# Shaping a minibinder for a bacterial DUF427 protein

The binder covers a surface made mostly of loops, where a proline, a tryptophan and a tyrosine lie near a glutamate and two lysines. This patch belongs to a bacterial DUF427 domain-containing protein, and the 75-residue binder meets it with its second and third helices. All structures and binding effects here are computed predictions, with no experimental measurements behind them.

Target: MKINYDDHVLADSDRTVIVENNHYFPREDVDMEHLVKSDTQYTCPWKGAATYYSVKYGDKIMKDAAWSYEEPKEKAKHIAGHLAFDRKLI

Starting binder: GPPLRRHDAADVAELTAAAERILARAERGEIDLEQAMSALAREFDEVAAAKRVVYGEAMDRLFDRFVDRLEERLQ

Each step makes substitutions in the baseline, the best binder so far. Numbered residues are the binder's unless assigned to the target.

## The rim and the scaffold behind it

Can Asp45 and Asp64 both become Ile? The first hydrogen-bonds to target Tyr42, and the second forms a salt bridge with target Lys73. Predicted binding is far weaker, with no reliable placement of the binder. Losing the salt bridge may matter, as may isoleucine's awkward branching next to a helical backbone.

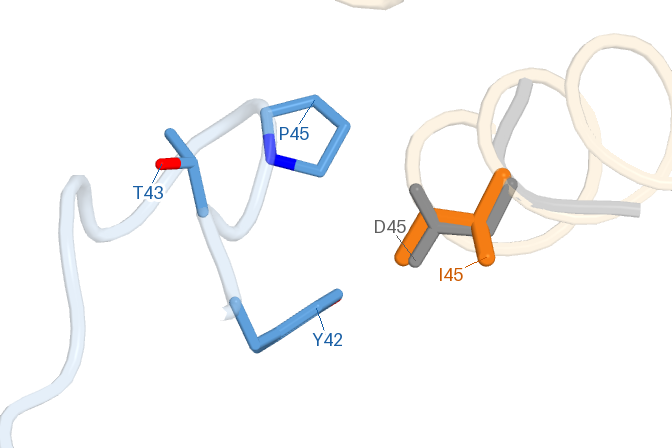
Asp45 to Ile overlaid on the baseline pose near target Tyr42, Thr43 and Pro45, with the old side chain gray, the new one orange and the target blue. These views use one predicted model apiece and draw its polar contacts as dashes; the discussion ignores those that don't recur across predictions.

What about Ile22 to Val and Val47 to Ile, in the first and second helices, where neither steadily touches the target? Predicted affinity is higher, and this becomes the baseline. The new side chains also stay clear, but Tyr55 now meets target Pro45 and Asp60 pairs with target Lys73. A small adjustment of the helices may be responsible.

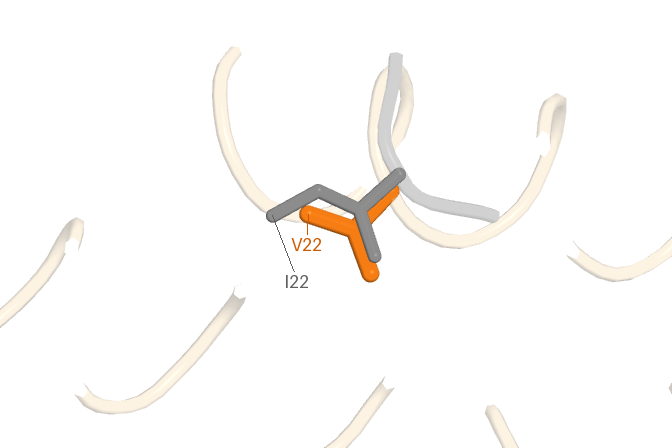
Ile22 to Val, with no target residue close enough to draw.

What follows from Phe63 to Ala and Val67 to Ile? Phe63 rests against target Pro45 and Trp46, and Val67 against target Lys75. Predicted affinity is much lower, and the docking becomes uncertain. Alanine probably leaves a gap where the ring covered nonpolar surface, though Ile67 may contribute.

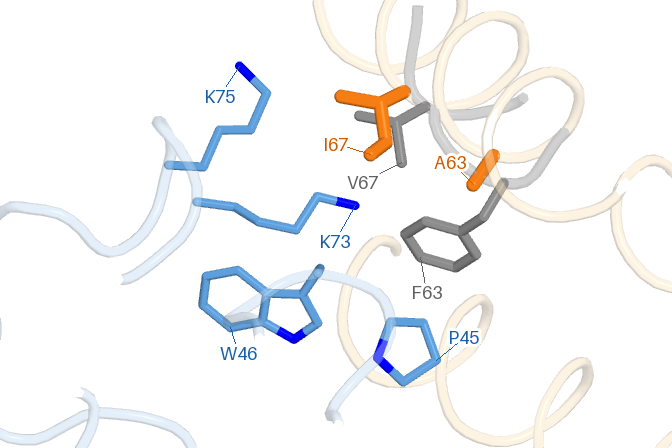
Phe63 to Ala and Val67 to Ile, overlaid on the baseline pose near target Pro45, Trp46, Lys73 and Lys75.

Does it matter if His7, in a loop, becomes Met and Leu23, in the first helix, becomes Ile? Neither has a lasting target contact. Predicted binding is stronger, so both carry forward. They remain off the interface, and Val67 loses touch with target Lys75, leaving the gain unexplained by contacts.

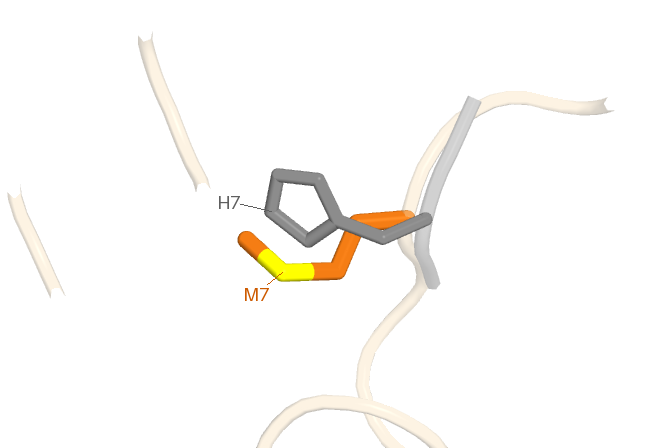
His7 to Met, with no target residue nearby.

## The second helix and its neighbours

How does the binder take Glu34 to Asp, Ser38 to Glu and Asp60 to Arg? Glu34 touches target Val19 and Trp46 and hydrogen-bonds to the backbone of target Glu20. Ser38 also hydrogen-bonds to that glutamate, while Asp60 pairs with target Lys73. Predicted affinity falls far lower, and no dependable complex emerges. Glu38 and Arg60 would each face a like charge, and Asp34 may be too short.

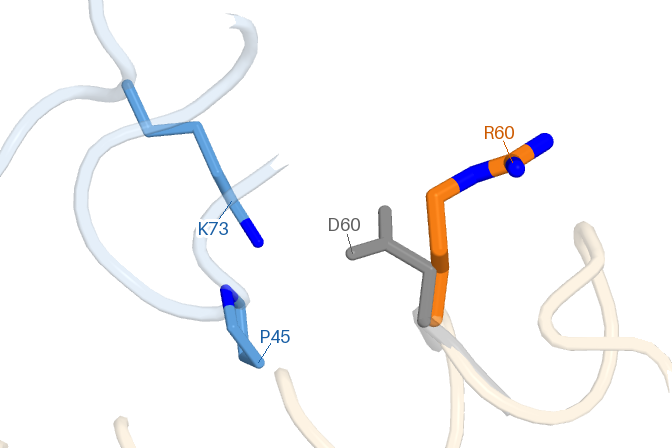
Asp60 to Arg, overlaid on the baseline pose near target Pro45 and Lys73.

Suppose Glu34 becomes His while Met37 and Ala41 both become Ile? Alongside Glu34's contacts, Met37 lies against target Trp46 and Lys75, and Ala41 against target Pro45. The result is much weaker predicted binding and an unresolved placement. Branched side chains may crowd places suited to flexible methionine and small alanine.

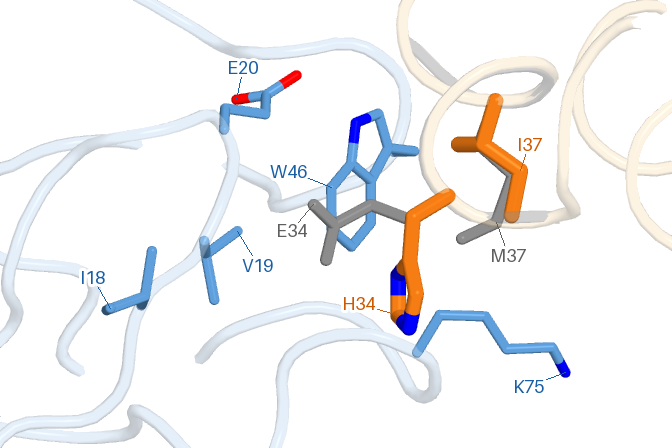
Glu34 to His and Met37 to Ile, overlaid on the baseline pose near target Val19, Glu20, Trp46 and Lys75.

Can Gln replace both Met37 and Asp45? Met37 covers part of target Trp46, and Asp45 now touches target Pro45 as well as bonding to target Tyr42. Predicted affinity is far lower, without a trustworthy binding arrangement. Polar amides may suit these ring surfaces poorly.

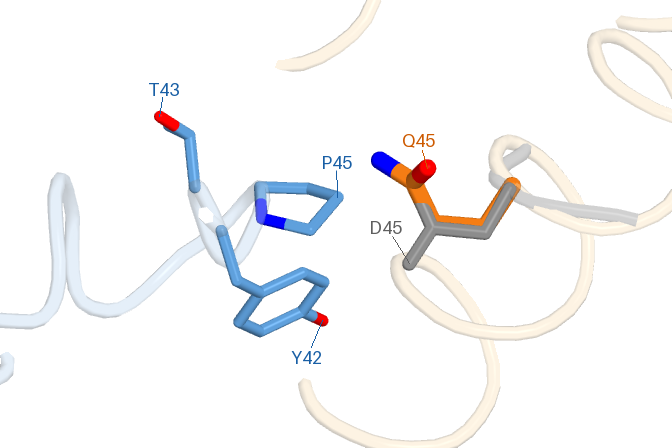
Asp45 to Gln, overlaid on the baseline pose near target Tyr42, Thr43 and Pro45.

What of Glu34 to Ile, Asp45 to Thr and Asp64 to Glu? These acids engage target Glu20, Tyr42 and Lys73, respectively. Predicted binding is again far weaker, and the binder's position is unclear. Glu64 keeps its charge, but Ile34 has no side-chain hydrogen bonding, and both Ile and Thr are awkward in helices.

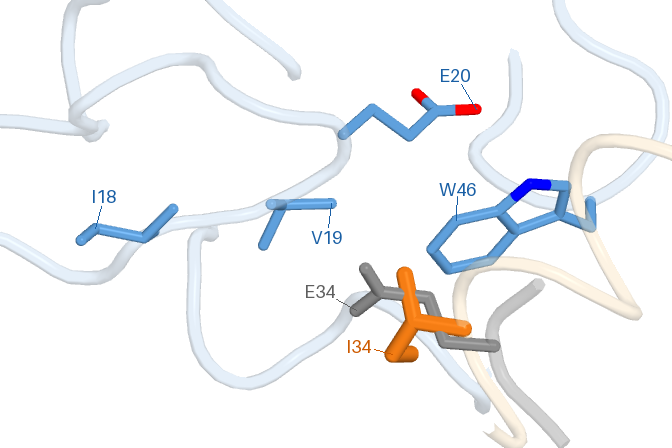
Glu34 to Ile beside target Ile18, Val19, Glu20 and Trp46.

What happens with Glu34 to Gln and Ser38 to Ala, both hydrogen-bond partners of target Glu20? Much lower predicted affinity follows, with no convincing docking. Glutamine keeps the length but drops the charge, and alanine lacks the hydroxyl, so this polar anchor may depend on precise chemistry.

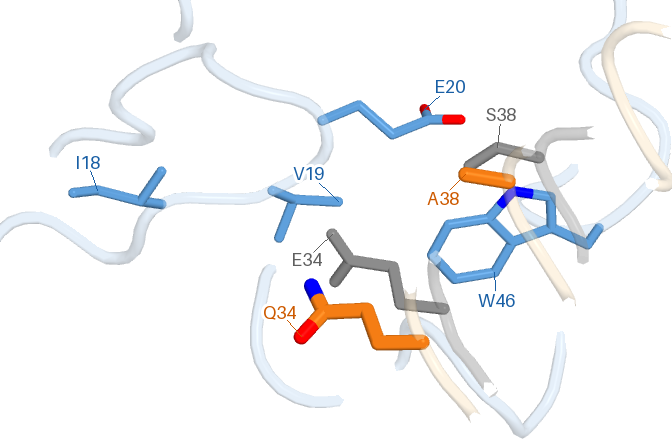
Glu34 to Gln and Ser38 to Ala beside target Ile18, Val19, Glu20 and Trp46.

How would Pro fare in place of both Glu34 and Asp64, the partners of target Glu20 and Lys73? The binder has far weaker predicted binding and no settled orientation. Proline can preserve neither polar interaction and, lacking a backbone NH, may disturb the helices.

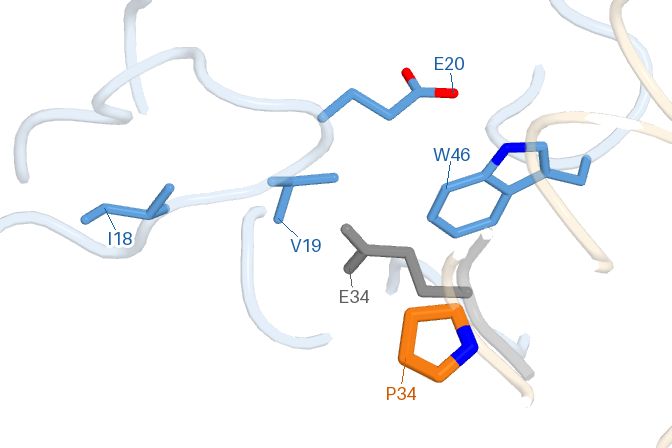
Glu34 to Pro, overlaid on the baseline pose near target Ile18, Val19, Glu20 and Trp46.

What do Ala41 to Ser, Ala48 to Pro and Lys51 to His bring? Of these second-helix residues, only Ala41 steadily touches the target, at its Pro45. Predicted affinity ends up much lower, and the complex is poorly defined. Pro48 could kink the helix, so serine cannot be singled out.

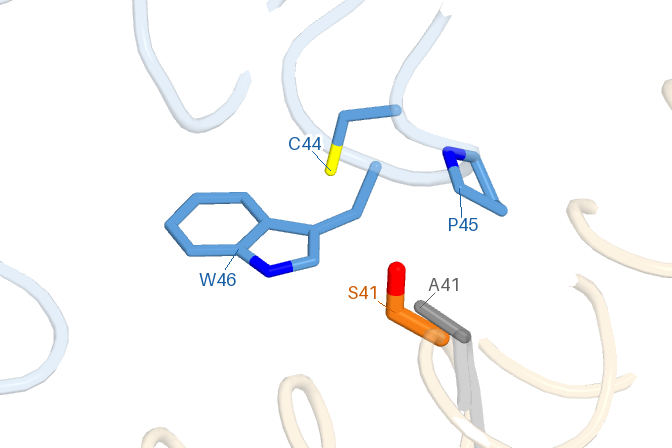
Ala41 to Ser beside target Cys44, Pro45 and Trp46.

## Around the target's proline and tryptophan

Where do Glu34 to Tyr and Phe63 to Trp lead? Both original residues touch target Trp46, and Phe63 also meets target Pro45. Predicted binding is much weaker, leaving the fit in doubt. The larger rings may crowd the target's tryptophan.

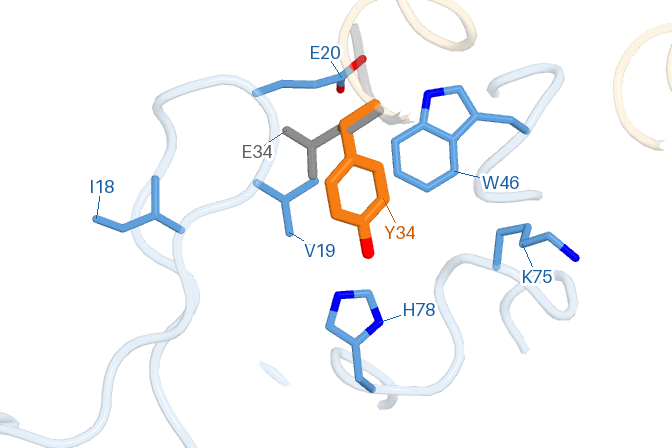
Glu34 to Tyr, overlaid on the baseline pose near target Val19, Glu20, Trp46, Lys75 and His78.

What comes of Asp45 to Leu, Ala48 to Lys and Val53 to Leu? Only Asp45 has steady contacts, with target Tyr42 and Pro45. Predicted affinity is higher, and all three join the baseline. Leu45 lies against both rings, Val67 regains target Lys75, and Lys48 and Leu53 stay off the interface. Leucine may offer nonpolar contact while suiting the helix better than Ile or Thr, although no step tests it alone.

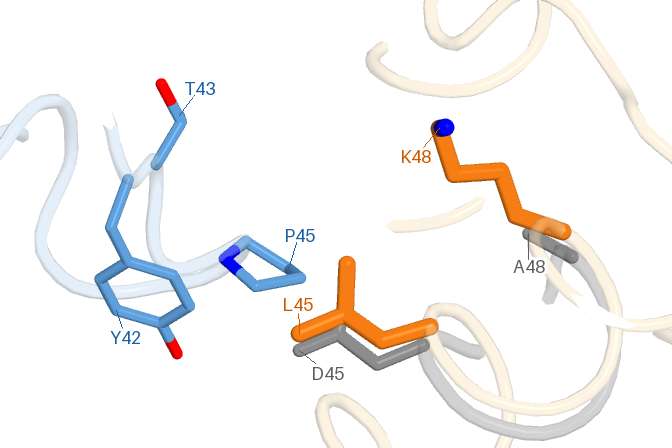
Asp45 to Leu and Ala48 to Lys, with target Tyr42, Thr43 and Pro45.

And Met37 to Leu, Asp60 to Tyr and Phe63 to Arg? Met37 and Phe63 both contact target Trp46, while Asp60 pairs with target Lys73. The change leaves predicted binding far weaker, with no credible placement. Tyr60 cannot form the salt bridge, and Arg63 would bring charge onto a nonpolar patch.

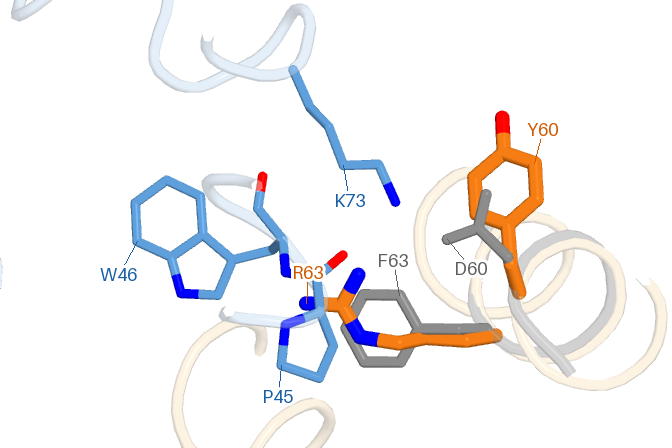
Phe63 to Arg and Asp60 to Tyr, overlaid on the baseline pose near target Pro45, Trp46 and Lys73.

How do Ala41 to Glu and Glu71 to Asp play out? Ala41 sits against target Pro45, and Glu71 forms a salt bridge with target Lys75. Predicted affinity is far lower. Asp71 keeps the bridge, and Glu41 hydrogen-bonds to target Tyr42 and Trp46, but it also approaches the like charge of target Glu20. Leu45 loses target Tyr42, and Val67 loses target Lys75. Repulsion and crowding plausibly outweigh the new bonds.

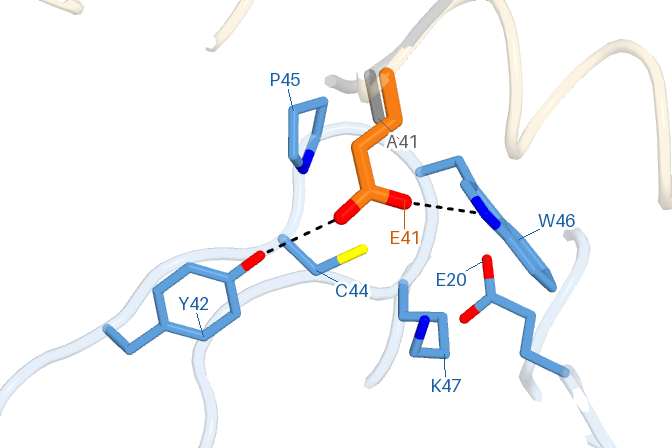
Ala41 to Glu among target Glu20, Tyr42, Pro45 and Trp46.

## Beyond the contact surface

What is the effect of Ala9 to Pro and Ala58 to Asp, neither in steady contact with the target? Predicted affinity is about the same, and the baseline stays. Neither replacement engages the target, and their places near the starts of helices may explain the tolerance.

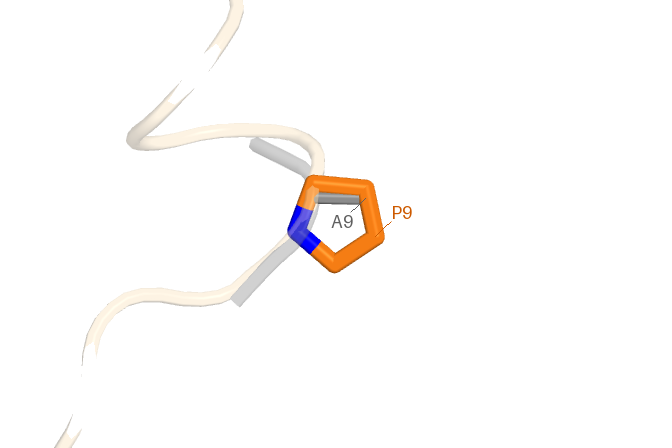
Ala9 to Pro, with no target residue within drawing range.

## What this surface asks for

The best design overall carries His7 to Met, Ile22 to Val, Leu23 to Ile, Asp45 to Leu, Val47 to Ile, Ala48 to Lys and Val53 to Leu. Its predicted binding is far stronger than the starting binder's, and its interface is modelled with confidence.

Final binder: GPPLRRMDAADVAELTAAAERVIARAERGEIDLEQAMSALAREFLEIKAAKRLVYGEAMDRLFDRFVDRLEERLQ

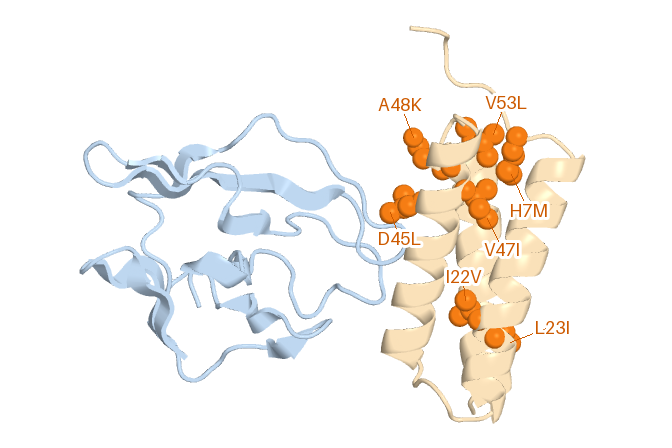
The final complex, with the target pale blue, the binder pale orange and substituted side chains as orange spheres.

The predictions favor nonpolar cover for target Tyr42, Pro45 and Trp46: flexible Met37, small Ala41, helix-friendly Leu45, and aromatic Tyr55 and Phe63. Around it, they favor Glu34 and Ser38 hydrogen-bonding to target Glu20, acidic Asp60 and Asp64 facing target Lys73, and nonpolar Val67 and acidic Glu71 against target Lys75. Conservative changes behind the interface are also worth exploring.

Since substitutions come in groups, individual preferences remain inferences. The predictions nevertheless argue against replacing Glu34, enlarging Ala41, giving up the ring of Phe63, placing like charges beside target Glu20 or Lys73, and putting proline within the binding stretches of the helices.